# Shaping a helical minibinder against DnaK

The target, from the bacterial chaperone DnaK: MVTDAKAHAAEDKKRRELIDTRNQADQLVYQTEKNIKENADKLDPATKNQLEAGVGRLKEAIKGENIDELKSALEALNQIWHQAAAKMYEAANAQQQSAGGAEQQGPAEPQGEKPPEAEDADYEVVDDKK

The starting binder, 70 residues long: LSSDIKKLIKDILNNLQLVVKTLDHLIDIAASDAAGDDDGDDGSEKLKKLIEKKKALEAPIDKFEKILSS

Predicted structure:
């Protein structure tokens, strides 16, 4: 019976790590929901729905203390975020190419110092460059 | 790249870093399981898969940081 006390101590440590993981995941849920709200106008409706579904899945995994679901929900949420960022970056590049200057960015560092606001808002309204 | 899109990407990076931190906790749990006396090989393979997934997440994070710097 004495050797079983060590197995119980290891189980108690695992439970504490699960609690810490749960608290960290709660913070991630809160931050993700905040970011969805703050960037709702910039997110595709499909991407926003996927992010909200992923957050809901993460919330349920936290409640159930299910490590496998926590892992899956974290991975799914991360993939949705990664895809959302990649799609938005590609869409911004495509708009830049449609604006007719994409080939000229041979140097990949076009200095973010140039105020980017000069082209996005104005070129829509003023199409007299031609 | 508009400043609104850059802010969104930066917020995404912060969320990805939080996911990586949470995966670190899961890795610690899996390492405890691997040190368990039941499934040495299974526990070790679970740990290896978690570490690989964490590393796979770090590459996109580094890529997006470079994009924001450009």

The site ran along the target's helices. At one end lay a hydrophobic patch around Trp81, Ala85, Met88 and Tyr89, bordered by Asn35, Glu38, Asn39 and Lys42. The middle mixed Leu28 and Leu74 with polar Asn78 and His82, and the far end was charged, with Glu17, Lys71 and Glu75. The binder laid its first helix along this whole stretch, while its second followed the target from Lys71 to Tyr89.

All the structures and binding outcomes here came from computational prediction, and none was measured. Each design was made from the current lead, the best design up to that point, and compared with it.

## Along the two binder helices

The first design combined Leu16→Gln and Phe64→Trp, and it ranked about level with the start. Binder Leu16, on the first helix, had rested against target Asn78, and Phe64, on the second, against target His82 and Ala85. The variant could not be placed reliably on the target, so what the new side chains did remained unknown. Neither edit was kept.

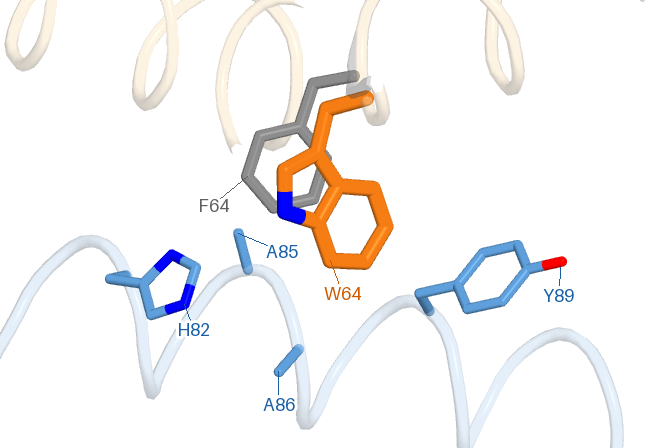
Phe64→Trp beside target His82, Ala85 and Tyr89, with the old side chain gray, the new one orange and target residues blue, as in all the close-ups. Each close-up shows one of several predicted models, with close polar atoms joined by dashes; only those that persist from model to model count as bonds in the text.

Asp28→Thr, Leu50→Lys and Leu57→Phe together ranked worse. Binder Asp28 had sat near the like charge of target Glu17, while the two second-helix leucines had touched target Lys71 and Asn78. A new lysine facing Lys71 may have traded one repulsion for another, but without a trustworthy pose that was only a guess.

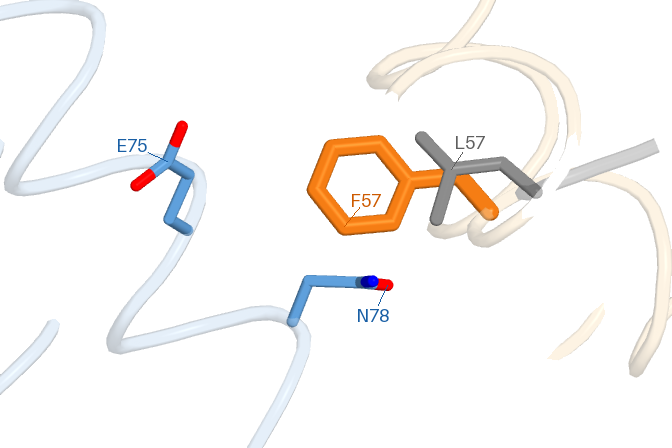
Leu57→Phe with target Glu75 and Asn78.

Next came Ile5→Met and Val19→Gly, which were predicted to strengthen binding greatly. Near the start of the first helix, Ile5 had only grazed the target, whereas methionine lay against target Ala92 and Gln95. At mid-helix, Val19 had pressed on target Leu28, Leu74 and Asn78, and glycine gave up nearly all of that contact.

The binder also shifted. Its Ile12 reached target Met88, its Leu16 left target Asn78 and gained Ala85, and its Thr22 formed a hydrogen bond to Asn78. Glycine usually costs a helix some stability, but removing a side chain here may have let the whole helix settle into a better fit. Neither edit was tried alone, so the credit went to the pair, and this design became the current lead.

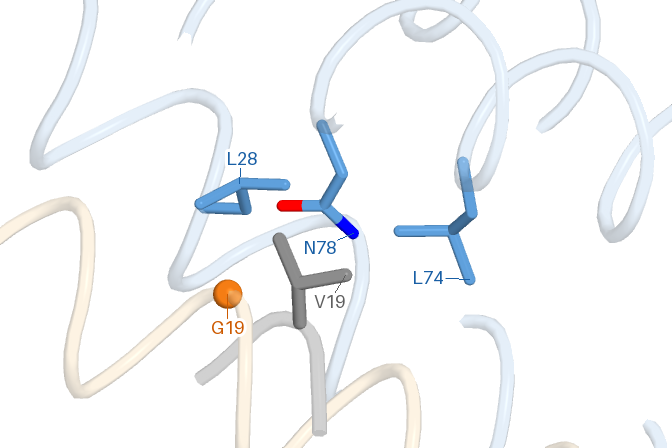
Val19→Gly facing target Leu28, Leu74 and Asn78.

## Around target Asn78, Trp81 and His82

A design with Ala56→Tyr, Leu57→Lys and Phe64→Leu scored far below the new lead. All were on the second helix. Tyr56 touched target His82 but lacked alanine's backbone hydrogen bond to it, Lys57 lost leucine's contact with target Asn78, and Leu64 kept target Ala85 and Tyr89 without reaching Met88. The helix probably sat less snugly, though no single edit could be blamed.

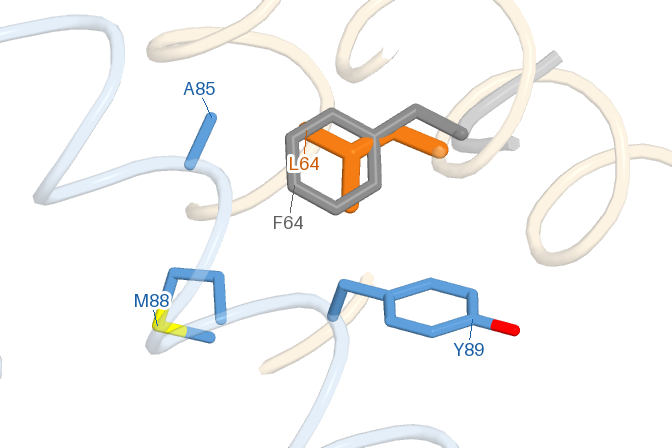
Phe64→Leu among target Ala85, Met88 and Tyr89.

Thr22→Trp with Ala56→Leu was predicted to weaken binding. Binder Thr22 had fitted among target Gln24, Leu28 and Leu74 while hydrogen bonding to Asn78. Tryptophan lost that bond and the Leu28 contact, and nearby binder His25 lost its hydrogen bonds to target Thr21. Since Leu56 preserved the backbone bond to target His82, the bulky ring at 22 was the likelier cause.

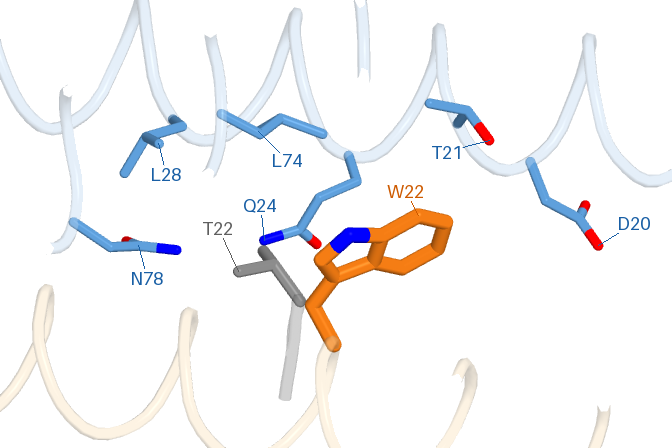
Thr22→Trp with target Thr21, Gln24, Leu28, Leu74 and Asn78.

The pair Ile12→Val and Leu16→Ser ranked far worse. In the lead, both first-helix residues had covered target Trp81 and Ala85, with Ile12 extending to Met88. Valine, a carbon shorter, fell short of Met88, and serine left the hydrophobic patch to hydrogen bond with target Asn78 and His82. The binder moved, and its Thr22 lost the bond to Asn78. The new polar bonds apparently did not repay the lost packing.

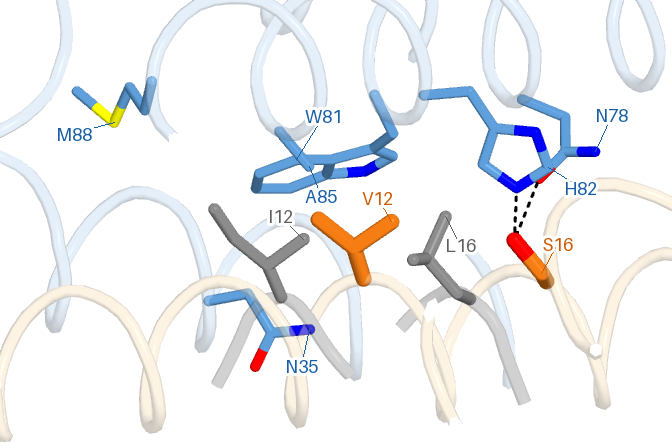
Ile12→Val and Leu16→Ser near target Asn78, Trp81, His82, Ala85 and Met88.

Ile12→Val returned alongside Leu16→Val, and this design too scored far below the lead. Val16 was nonpolar but hardly reached target Asn78 and Trp81, Val12 again missed target Met88, and the pose again shifted. Keeping both positions hydrophobic was therefore not enough, and reach seemed to matter. Because both designs shared Val12, its cost could not be separated from that of changing position 16.

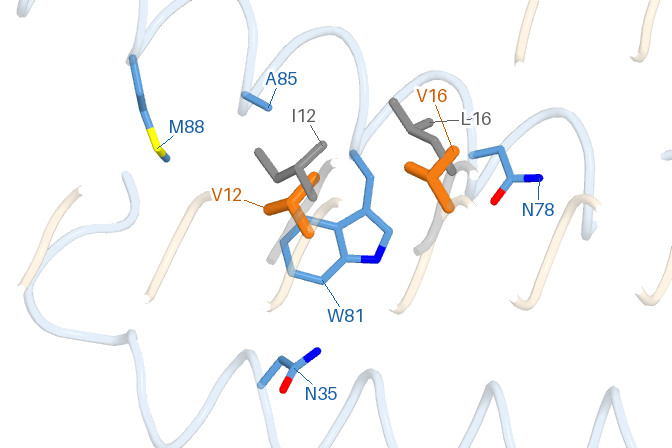
Ile12→Val and Leu16→Val near target Asn78, Trp81, Ala85 and Met88.

Lys7→His and Leu16→Tyr were predicted to diminish binding sharply. Histidine gave up the salt bridge from binder Lys7 to target Glu38 and found no lasting partner. Tyrosine lay against target Asn78 and His82, where leucine had covered Trp81 and Ala85, and binder Thr22 lost its hydrogen bond. A larger side chain at 16 thus seemed no better suited to this pose than a smaller one.

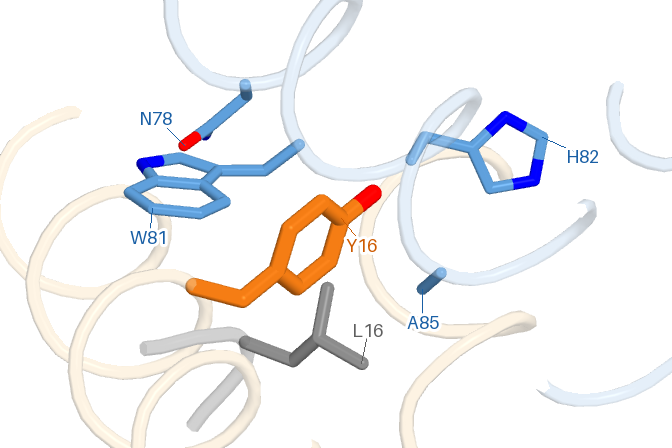
Leu16→Tyr with target Asn78, Trp81, His82 and Ala85.

With Leu23→Gln and Ala56→Ile, the ranking hardly moved. Binder position 23 only skimmed the target near Asn78 with either side chain. Ile56 kept the backbone hydrogen bond to target His82 and added some packing against it. Gains and losses elsewhere may have cancelled, and the lead stayed as it was.

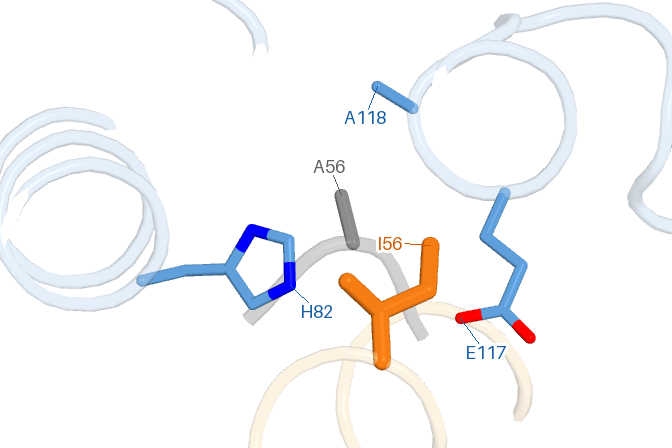
Ala56→Ile beside target His82.

## The polar borders

The design carrying Ile9→Met, Asp11→Asn and Leu50→Arg ranked worse. Met9 made firmer contact with target Ala92. Asn11 removed a negative charge near target Glu38 but lost aspartate's hydrogen bond to target Asn39, and binder Lys7 lost its salt bridge. Arg50 turned leucine's contact with target Glu75 into a salt bridge, while bringing positive charge close to target Lys71. Each change of charge came with a price, which may have outweighed the gain.

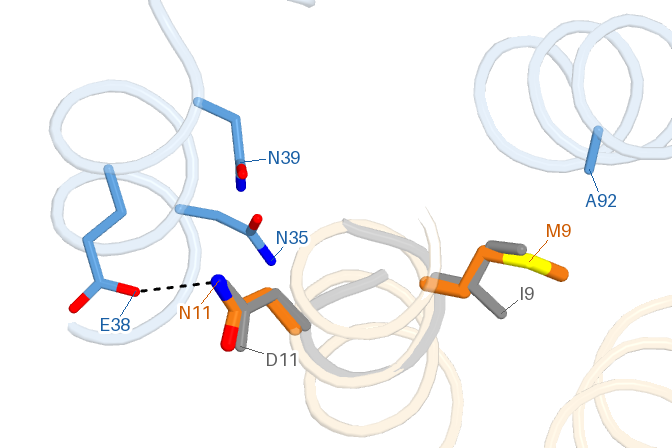
Asp11→Asn and Ile9→Met with target Asn35, Glu38, Asn39 and Ala92.

Taken together, Asp4→Tyr, Lys21→Ser and Leu26→Ala were predicted to be very harmful. No dependable pose emerged, so only the old contacts offered clues. Binder Asp4 had paired with target Lys42, Lys21 had merely brushed target Gln24, and Leu26 had nestled among target Lys71, Leu74 and Glu75. Losing a salt bridge at one end and packing toward the other could have loosened the entire first helix.

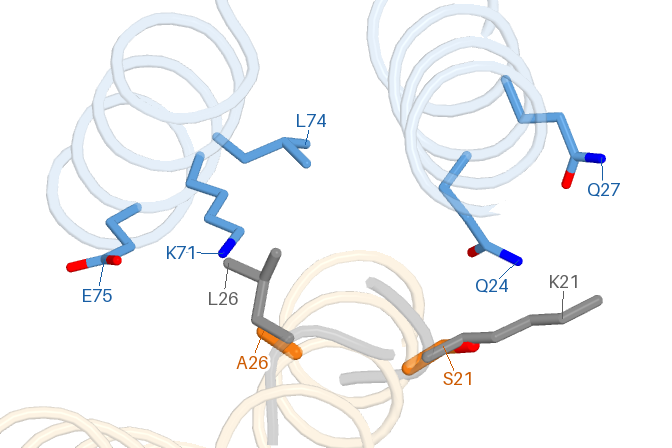
Leu26→Ala and Lys21→Ser, laid onto the earlier design's pose, with target Gln24, Lys71, Leu74 and Glu75.

Leu8→Phe and Leu18→Phe were predicted to be harmless, with no clear benefit. Phe8 kept target Asn39 and Met88 and added Lys42 and Leu43, while Phe18 held target Gln27 and Leu28 but let go of Gln31. Both first-helix positions appeared to have room for a ring, but the lead retained its leucines.

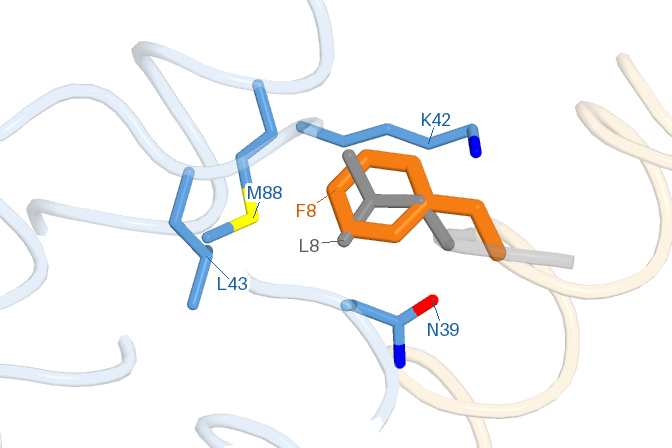
Leu8→Phe among target Asn39, Lys42, Leu43 and Met88.

Asn14→Ser with Ser70→Asn scored level with the lead and was not carried forward. Before and after, binder position 14 scarcely met target Gln31, and the binder's last residue scarcely met target Gln96. Exchanging small polar side chains at such margins presumably changed little.

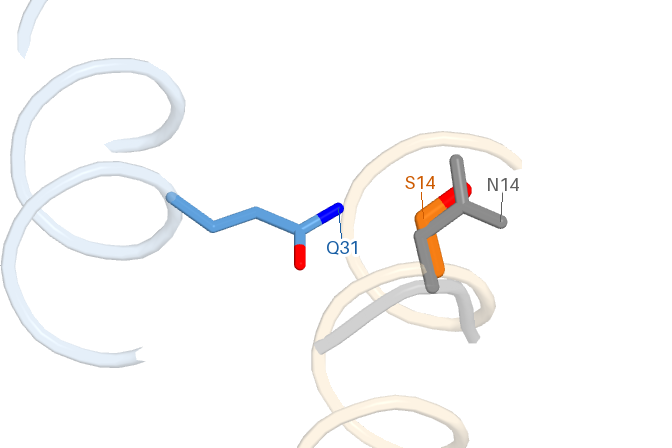
Asn14→Ser beside target Gln31.

## The hydrophobic patch and the charged end

Asn14→Asp, Ala56→Arg and Phe64→Ile gave a design that ranked far worse. Asp14 remained peripheral, and Arg56 lost the backbone bond to target His82 without settling elsewhere. Ile64 touched only target Ala85, where phenylalanine had also spanned Met88 and Tyr89. The short, branched side chain probably covered too little of the patch, although the other edits may have contributed.

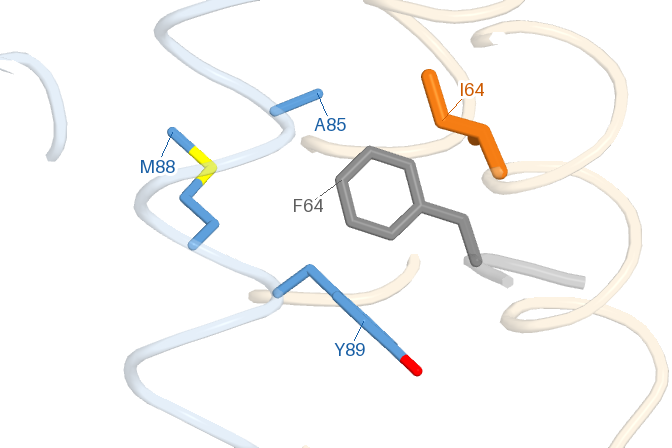
Phe64→Ile with target Ala85, Met88 and Tyr89.

The combination of Leu26→Tyr, Ile29→Ser and Phe64→Met was predicted to weaken binding severely. Tyr26 retained target Lys71 but lost Leu74 and Glu75. Ser29 gave up most of isoleucine's contact with target Glu17 and Lys71, charged residues whose carbon stems can support nonpolar packing. Met64 held target Ala85 and Met88 but missed Tyr89. With packing thinned at both ends of the site, the damage may well have been shared.

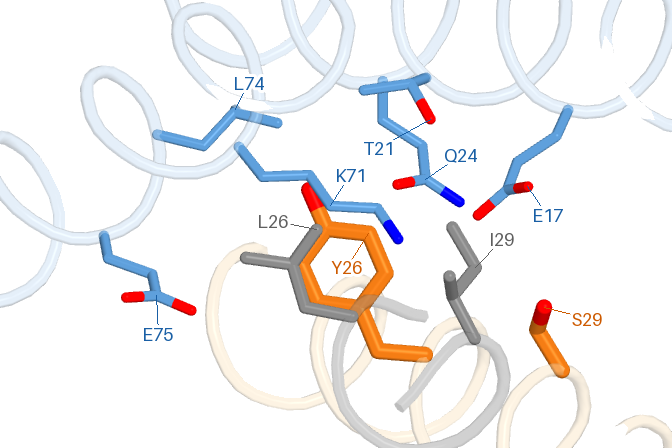
Leu26→Tyr and Ile29→Ser near target Glu17, Lys71, Leu74 and Glu75.

Leu1→Pro, Ile12→Phe and Ser32→Asp were predicted to boost binding. Proline dropped the contact between the binder's first residue and target Ala92. Phe12 kept target Trp81, Ala85 and Met88 and extended to Leu43 and Ala84, and binder Ile9 now met Met88 as well. At the other end, Asp32 turned serine's faint contact with target Lys13 into a salt bridge, despite lying near target Glu17. Fuller coverage of the hydrophobic patch and the new charge pair were both plausible reasons. This design became the current lead, with all three edits.

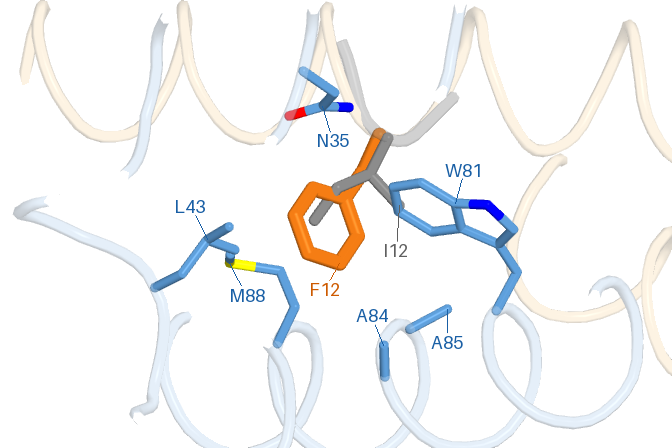
Ile12→Phe among target Leu43, Trp81, Ala84, Ala85 and Met88.

On that background, Lys7→Arg, Ala56→Lys and Pro60→Ala ranked about the same and were not kept. Arg7 lost the salt bridge to target Glu38, Lys56 touched target His82 without the backbone bond, and Ala60 gave up most of proline's contact with target His82 and Ala85. The contacts did not explain why this cost so little. The result suggested that neither bond was essential, at least in this lead.

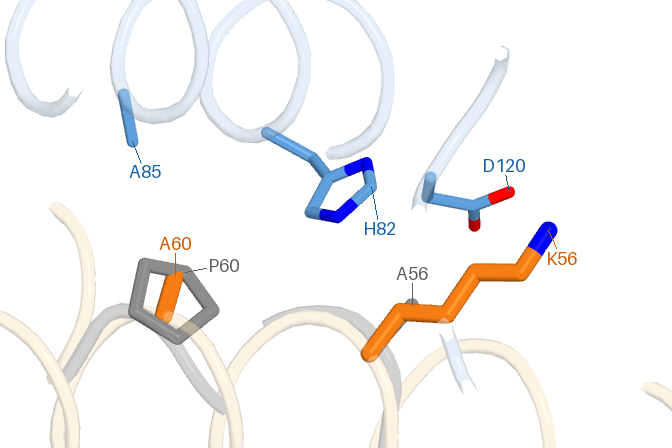
Ala56→Lys and Pro60→Ala with target His82 and Ala85.

## The interface as a whole

The best design carried Leu1→Pro, Ile5→Met, Ile12→Phe, Val19→Gly and Ser32→Asp. It ranked far better than the start, and its interface was modelled with confidence.

Its sequence: PSSDMKKLIKDFLNNLQLGVKTLDHLIDIAADDAAGDDDGDDGSEKLKKLIEKKKALEAPIDKFEKILSS

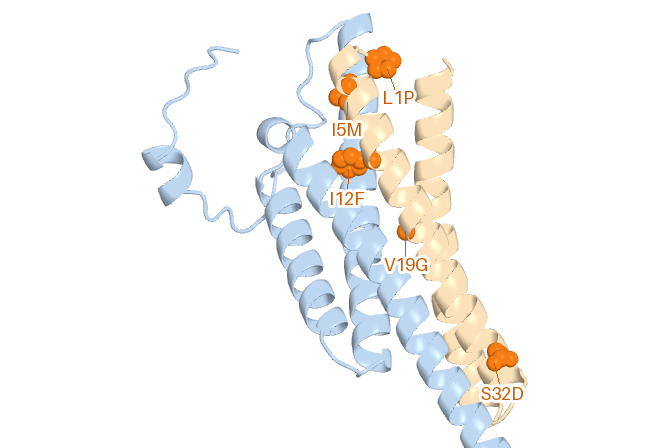
The whole final complex, with the target pale blue, the binder pale orange and the side chains that differ from the start as orange spheres.

The predictions favored a binder that covered the target's Trp81, Ala85, Met88 and Tyr89 with sizeable hydrophobic side chains: phenylalanine at 12, leucine at 16 and phenylalanine at 64, flanked by methionine at 5 and leucine or phenylalanine at 8. In the middle they favored small binder residues, with glycine at 19 and a threonine at 22 that could hydrogen bond to target Asn78. Binder Asp11, Asn15 and His25 supplied further hydrogen bonds. At the charged end, the preferred design kept nonpolar Leu26, Ile29 and Leu50, with salt bridges from Asp32 to target Lys13 and from Lys53 to target Glu75.

Because edits always came in groups, the warnings were inferences too. Once the pose had shifted, the predictions went against designs that shortened binder position 12, replaced Leu16 or Leu26, put a bulky ring at 22 or removed the ring at 64. Both designs with a positive charge at 50 also ranked worse. Overall, the predictions favored filling the hydrophobic patch while leaving the middle of the first helix room to settle against the target.